Designing a minibinder against a bacterial response regulator receiver domain

Let's begin with the surface our binder covers. On the target, a bacterial response regulator receiver domain-containing protein, two helices and a loop form a patch of aromatic rings, prolines and leucine, bordered by acidic side chains.

Here is the target: MDRTPLILLAERDPYAADFTEHFLRTEGYEVNRVLSAEDALTSAAENPPDVVVVDLLISGANGQRLCSQLLERTRAAVIAISSLASAEAAYSVGAAAFLQKPIEPLELVTEVQKMLNPDAPYPEGKQP

And here is our starting 64-residue minibinder: QSFKKERERIYIEIMISILKELVEKNPDKETIIQYVKAIIKIAKKYGLFEFIDAVKEIYEKIQQ

The two are predicted to dock like this:
């Protein structure tokens, strides 16, 4: 908490990436943008992110594998975004949240905030 | 709430600024329409009707 949170944004569409980066930077986050799954993994290794936002269509079917690889190689939470109607693919590889495009900016920012503040007043479960 | 409304207003202003540049640079019409629809959805949800004219202008330009 003694530095600006770093968001890794994996999005191939430069205009969608511009929108999303501006939304996140408006909330005070630092953003690293990458266009491919390979660059996402390299960036995450060099500058470990706190949260990753991944478009599942970044390389077609490779977006699900990218999510799995990021979860194996970092401690970052992964938010999956996609034009697809179903969230099943994202959750099957361990994404913490899924947002269907077109993304409402406030919904995205809210999910990022949840990932960055996992200790917010969220009871883990009832005490037995 | 006015806090969420003001945040979404800022985000819509960003989207419109980017879309105006896209329209001037020979845009992908389907991409523009996707984001116009997103703006309209948000504007209706939060009562942000000040953007109607700007969105209409963008839509009309891509129909030329």
């Amino acid at each position: 908490m003694d530095r600006t949170p770093l968001i890794l944004l994996a999005e191939r569409d430069p205009y969608a990436a511009d929108f999303t980066e501006h939304f996140l930077r408006t909330e005070g986050y630092e953003v690293n943008r990458v266009l491919s799954a390979e660059d996402a993994l390299t960036s995450a290794a060099e500058n470990p992110p706190d949260v990753v936002v991944v478009d599942l269509l970044i390389s077609g079917a490779n977006g699900q594998r990218l999510c799995s690889q990021l979860l194996e190689r970092t401690r970052a939470a992964v938010i999956a975004i996609s034009s697809l109607a179903s969230a099943e693919a994202a959750y099957s590889v361990g994404a913490a949240a899924f947002l269907q495009k077109p993304i409402e900016p406030l919904e995205l920012v809210t999910e990022v905030q949840k990932m960055l503040n996992p200790d917010a007043p969220y009871p883990e479960g009832k005490q037995p | 709430q006015s806090f969420k409304k003001e945040r979404e207003r800022i985000y819509i202003e960003i989207m419109i600024s980017i879309l105006k540049e896209l329209v001037e640079k020979n845009p992908d019409k389907e991409t523009i329409i996707q984001y116009v629809k997103a703006i309209i959805k948000i504007a209706k949800k939060y009562g942000l009707f000040e953007f109607i004219d700007a969105v209409k202008e963008i839509y009309e330009k891509i129909q030329q």

Every structure and binding outcome here is computed rather than measured. Each variant is made from, and compared with, the best design so far, which we'll call the baseline.

1. We start with p.Glu8Ile, in the binder's first helix. Glu8 lies against target Leu106 and the like-charged Glu104. The variant is predicted to bind about as strongly as the baseline, which stays. Ile8 keeps the Leu106 contact, so relieving the repulsion seems to bring little net gain.

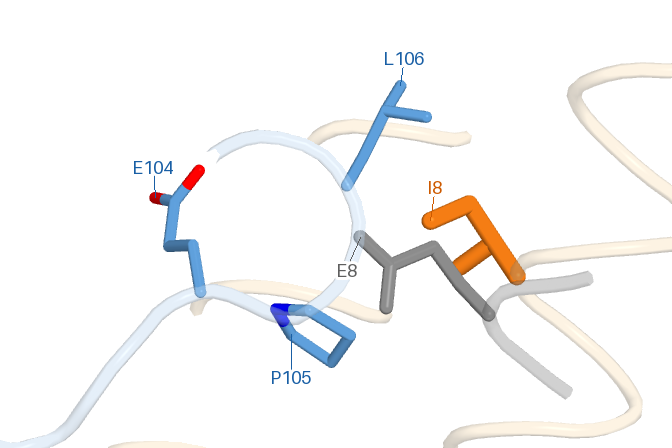
The p.Glu8Ile site, with the old side chain gray, the new one orange, and target Glu104, Pro105 and Leu106 blue. Throughout, dashed lines are the polar contacts of just the one model drawn; the text counts only contacts that most of the models share.

2. Next come p.Arg7Gly and p.Leu22Ile, in the same helix. Arg7 forms a salt bridge with target Glu27, and Leu22 touches target Tyr15. Predicted binding trails the baseline badly. No reliable bound arrangement emerges. Glycine cannot bridge and may loosen the helix, but either mutation could be responsible.

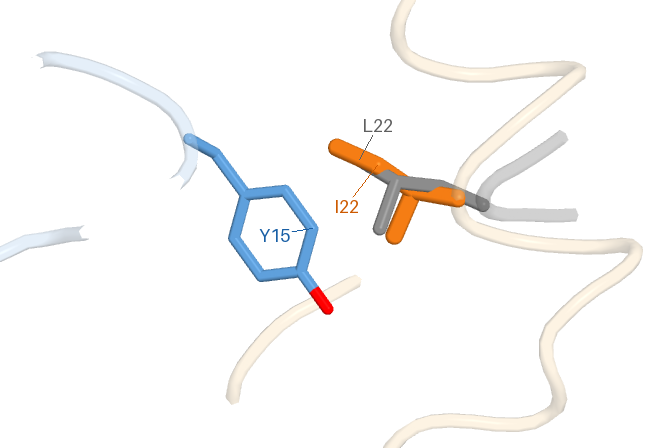
The p.Leu22Ile mutation beside target Tyr15.

3. Now pair p.Arg7Gly with p.Glu8Leu, replacing the partners of target Glu27, Glu104 and Leu106. Relative to the baseline, this sharply lowers computed affinity. The new contacts are uncertain. Suspicion falls on the recurring glycine, though we haven't seen it alone.

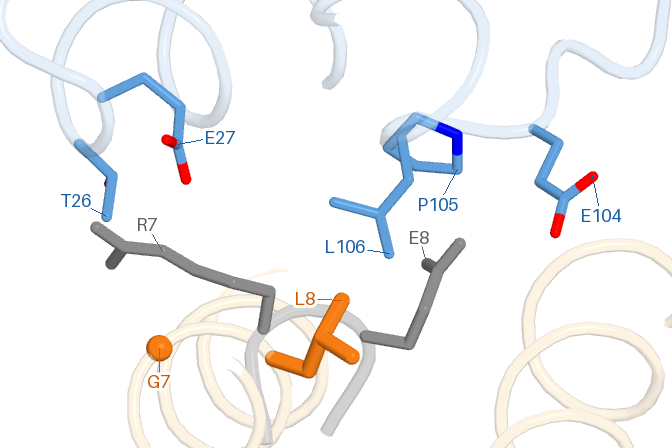
Mutations p.Arg7Gly and p.Glu8Leu near target Glu27, Glu104 and Leu106.

4. Consider p.Tyr11Trp. This first-helix tyrosine rests against target Phe23, Thr26 and Pro105 and hydrogen-bonds to Glu27. The mutation is expected to leave the binder holding less tightly. We can't place the variant confidently, but tryptophan lacks the hydroxyl and may be too bulky.

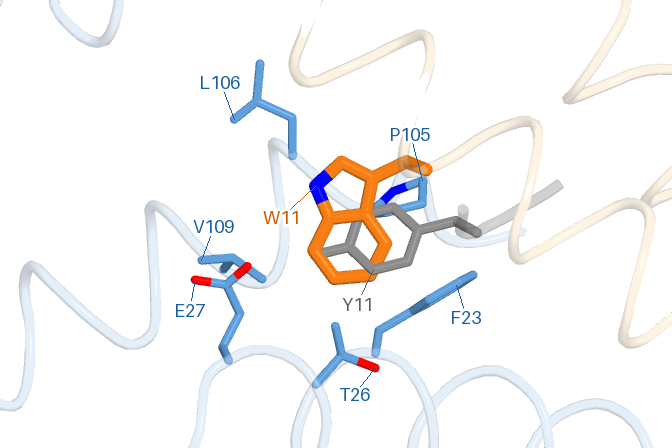
The p.Tyr11Trp mutation among target Phe23, Thr26, Glu27 and Pro105.

5. With p.Leu22Phe, we change a leucine that leans on target Tyr15. Incorporating it is predicted to boost affinity greatly, giving us a new baseline. Phe22 reaches target Pro14, Tyr15 and Asp18, while binder Leu19 and Asp28 also meet Tyr15, the latter with a backbone hydrogen bond. The broad ring probably covers this end of the patch better.

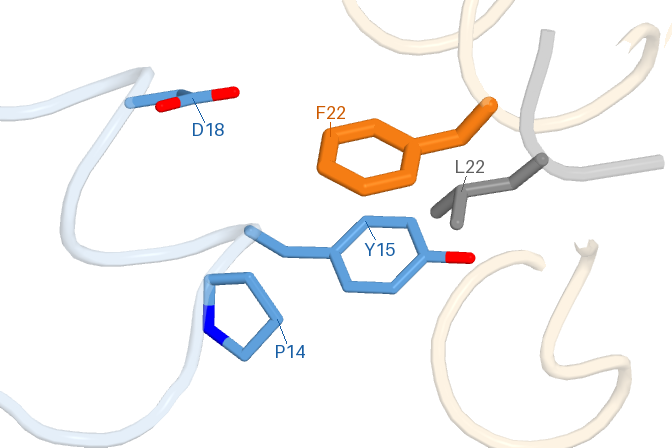
The p.Leu22Phe mutation with target Pro14, Tyr15 and Asp18.

6. In the loop between the binder's helices, p.Pro27Ala replaces a proline that just grazes target Tyr15. The modelled variant binds far less strongly than the baseline. Ala27 makes no lasting contact, binder Leu19 loses target Tyr15, and binder Phe22 loses target Pro14. In this sequence, proline may help position its neighbours.

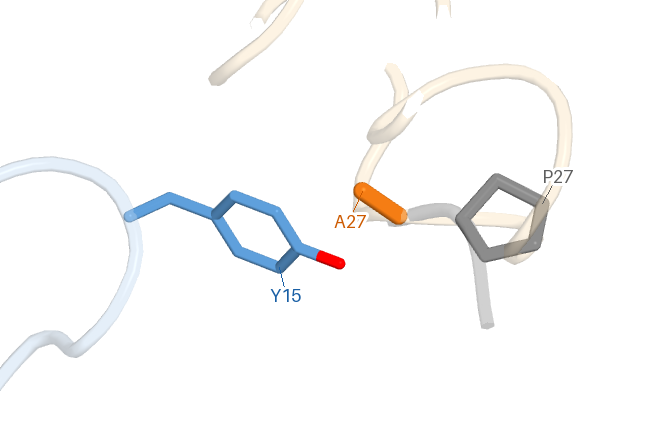
The p.Pro27Ala mutation near target Tyr15.

7. Take p.Glu8Val and p.Tyr11Val together. In this baseline, Glu8 hydrogen-bonds to the backbone of target Leu106, while Tyr11 bonds to target Glu27 and touches Phe23, Pro105, Leu106 and Val109. Computed binding falls far behind, and the complex is uncertain. Valine suits helices poorly and is probably too short to replace the ring.

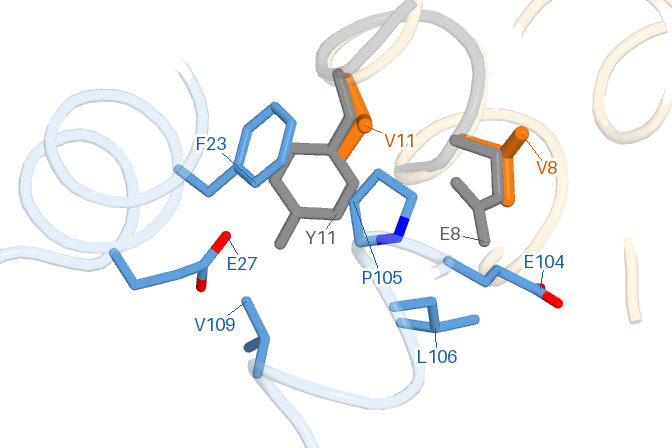
Mutations p.Glu8Val and p.Tyr11Val, laid onto the earlier design's pose, with target Phe23, Glu27 and Leu106.

8. Over in the second helix, p.Ala38Leu enlarges a residue touching target Pro102. Predicted affinity stays about level, so we keep the baseline. Leu38 still meets only Pro102. Binder Gln34 joins it there, but binder Glu8 loses its hydrogen bond, so the changes may cancel.

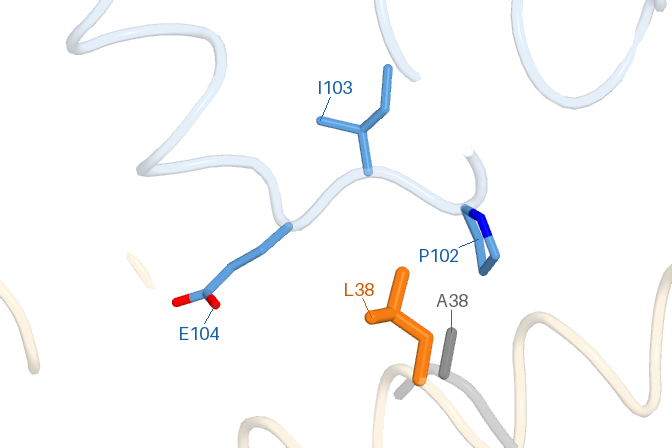
The p.Ala38Leu mutation with target Pro102, Ile103 and Glu104.

9. This variant combines p.Lys4Ser, p.Glu8Ile, p.Asp28Ser and p.Ile32Leu. Near the amino terminus, Lys4 touches target Leu106 and Glu124, and Glu8 touches target Glu104 and Leu106. Loop residue Asp28 and second-helix Ile32 meet target Tyr15. The expected result is much looser binding. Without a dependable structure, we can only suspect disruption at both ends of the interface.

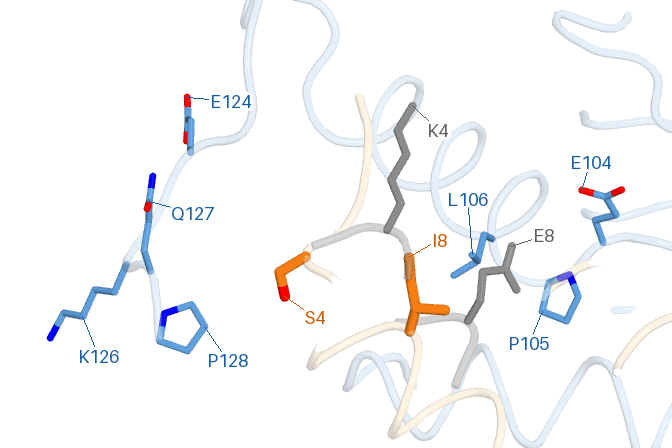
Mutations p.Lys4Ser and p.Glu8Ile near target Glu104, Leu106 and Glu124.

10. Now we have p.Phe22Ile and p.Tyr35Val. Phe22 covers target Pro14, Tyr15 and Asp18, and second-helix Tyr35 covers target Tyr15, Phe19 and Pro102. Incorporating both reduces predicted affinity steeply. The binder's placement is unresolved, but smaller, branched side chains plausibly leave gaps where the rings were.

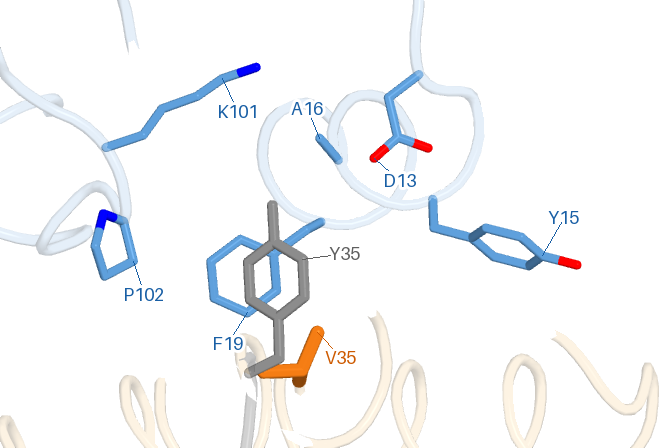
The p.Tyr35Val mutation among target Tyr15, Phe19 and Pro102.

11. Here are p.Gln1Ser, p.Glu6Pro, p.Arg7Lys and p.Pro27Ala. Gln1 and Glu6, ahead of the first helix, have no stable target partners; Arg7 pairs with target Glu27, and Pro27 brushes target Tyr15. The variant is predicted to bind more strongly and becomes the baseline. Ser1 and Pro6 remain unengaged, Lys7 keeps the bridge and adds target Leu106, and Ala27 settles against Tyr15. Binder Lys45 also gains a bridge to target Glu107. Since p.Pro27Ala fares badly alone, context seems to matter, and no single mutation gets the credit.

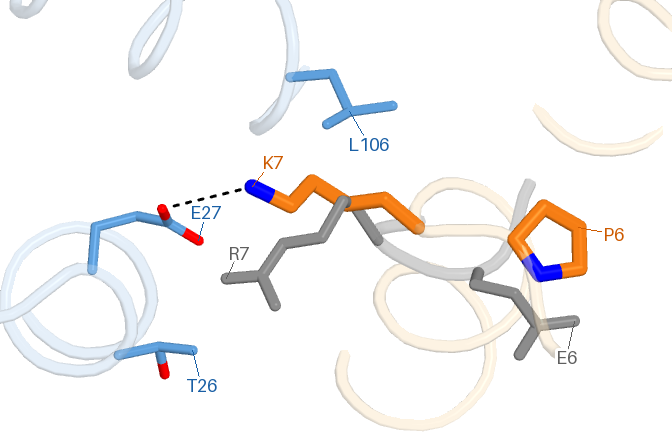
Mutations p.Glu6Pro and p.Arg7Lys with target Thr26, Glu27 and Leu106.

12. We turn to p.Tyr11Phe, p.Ile14Leu, p.Ile18Phe and p.Lys45Arg. Tyr11 hydrogen-bonds to target Glu27. Both first-helix isoleucines touch target His22 and Phe23, with Ile18 also reaching Phe19, and second-helix Lys45 bridges target Glu104 and Glu107. Modelled binding lags far behind the baseline, with no trustworthy complex. The missing hydroxyl or crowding at position 18 might explain it.

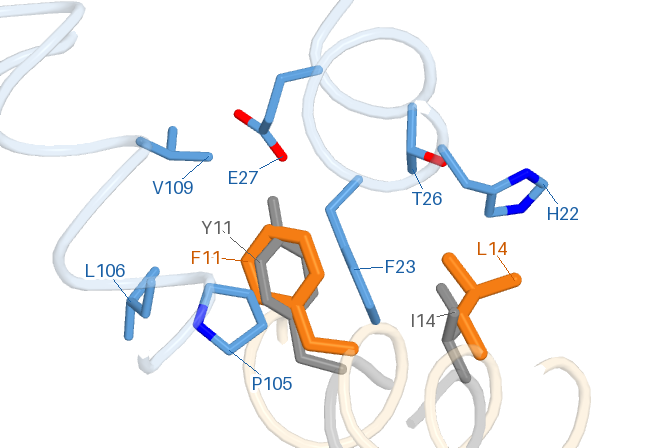
Mutations p.Tyr11Phe and p.Ile14Leu near target His22, Phe23 and Glu27.

13. Next, p.Ser2Pro accompanies p.Ala38Leu. Ser2, near the amino terminus, makes no persistent contact, and Ala38 touches target Pro102. The pair raises computed affinity, and we carry both forward. Pro2 finds no steady partner, but Leu38 now spans target Phe19, Pro102 and Glu104, and binder Lys41 bridges to Glu104. Leucine may fit better here than earlier, whether through Pro2 or the intervening mutations.

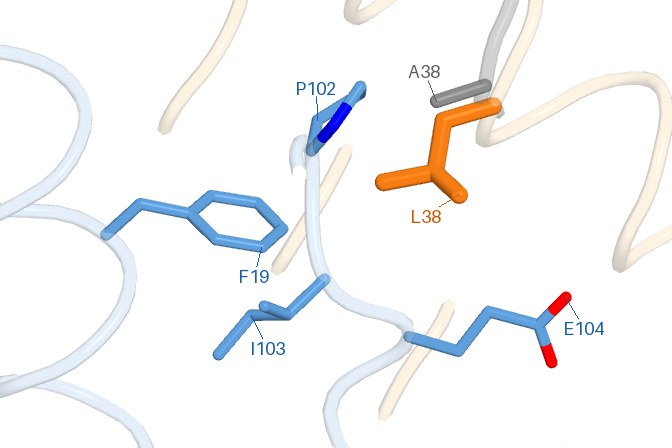
The p.Ala38Leu mutation with target Phe19, Pro102 and Glu104.

14. In p.Ile42Thr, a second-helix residue lying against target Glu104 becomes smaller and polar. The binder is expected to hold about as tightly, so the baseline stands. Thr42 still touches Glu104, although binder Lys41 loses its bridge, suggesting that neither isoleucine nor that bridge is essential.

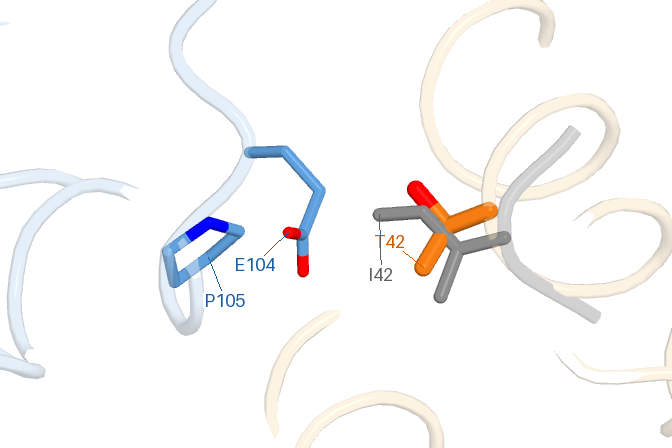
The p.Ile42Thr mutation beside target Glu104 and Pro105.

15. Now combine p.Phe22Tyr, p.Ala27Met, p.Tyr35Asn and p.Leu38Tyr. Phe22 and Ala27 meet target Tyr15, while Tyr35 and Leu38 share target Phe19 and Pro102. Incorporating these greatly reduces predicted affinity. Tyr22 hydrogen-bonds to target Asp18, and Tyr38 to the backbone of target Ile103. However, Asn35 loses Pro102, binder Ile14 and Ile18 leave target Phe23, and binder Met15 leaves target Pro105. The lost packing probably outweighs the new bonds.

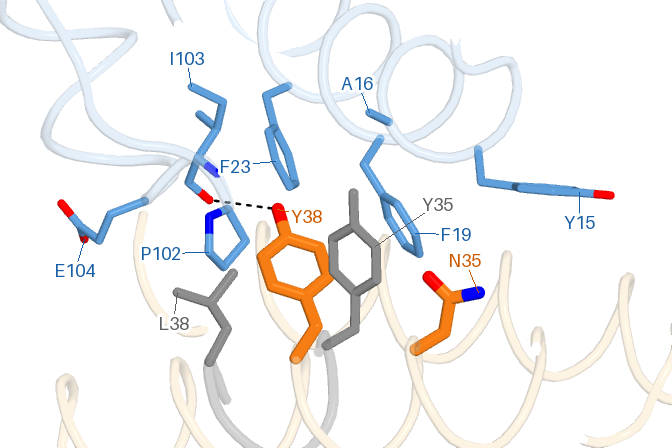
Mutations p.Tyr35Asn and p.Leu38Tyr among target Phe19, Pro102 and Ile103.

16. Consider p.Ile14Ala, p.Asn26Phe, p.Thr31Ile and p.Leu38Met. Ile14 touches target His22 and Phe23; loop residue Asn26 skims target Tyr15, where second-helix Thr31 rests; and Leu38 meets target Phe19, Pro102 and Glu104. This variant is predicted to bind less strongly than the baseline. Ala14 loses His22 and Met38 loses Glu104, while Phe26 and Ile31 find no new partners. Thinner packing is a plausible cause.

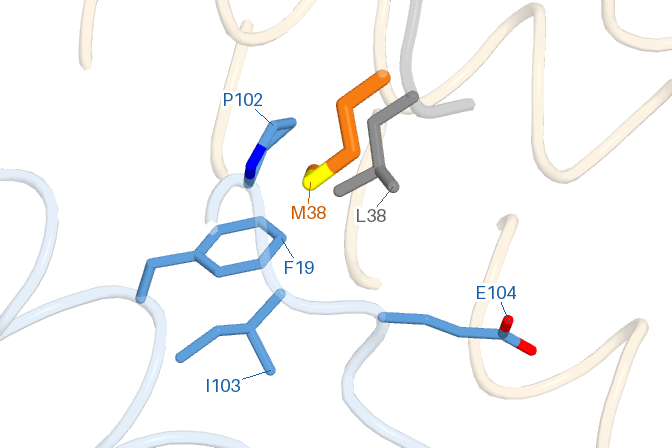
The p.Leu38Met mutation with target Phe19, Pro102 and Glu104.

Our best design is therefore variant 13, carrying p.Gln1Ser, p.Ser2Pro, p.Glu6Pro, p.Arg7Lys, p.Leu22Phe, p.Pro27Ala and p.Ala38Leu. Its interface is confidently modelled, and its predicted binding is far better than that of the starting design.

Here is its sequence: SPFKKPKERIYIEIMISILKEFVEKNADKETIIQYVKLIIKIAKKYGLFEFIDAVKEIYEKIQQ

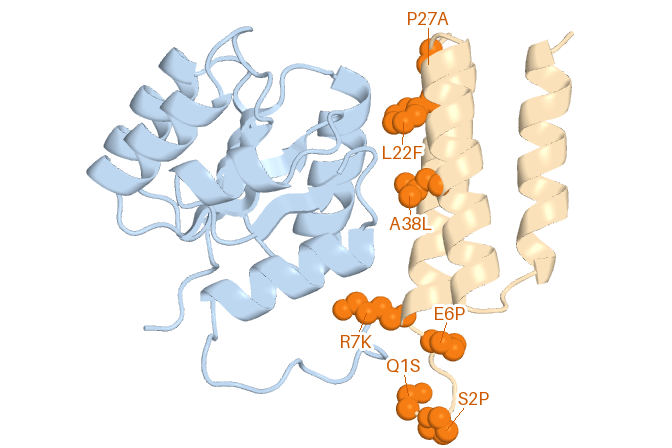
The final complex, with the target pale blue, the binder pale orange, and side chains that differ from the start as orange spheres.

So what does this target want? The predictions favor broad nonpolar coverage, most clearly phenylalanine at binder position 22 against target Tyr15. They favor binder Tyr11, its ring against target Phe23 and Pro105 and its hydroxyl available to Glu27. Binder Ile14, Met15 and Ile18 together cover target Phe19, His22 and Phe23, while binder Tyr35 and Leu38 span target Phe19 and Pro102, though any benefit from Leu38 depends on context.

Around the rim, the favored design sets positive charges at binder positions 7 and 45, the first against target Glu27 and the second against Glu104 and Glu107. Binder position 8 tolerates isoleucine, and 42 tolerates threonine. The predictions argue against tryptophan at 11 and against changing Pro27 to alanine on its own. More tentatively, since the mutations come in groups, they disfavor glycine at 7, small replacements for the aromatic rings, and trading nonpolar packing for extra hydrogen bonds.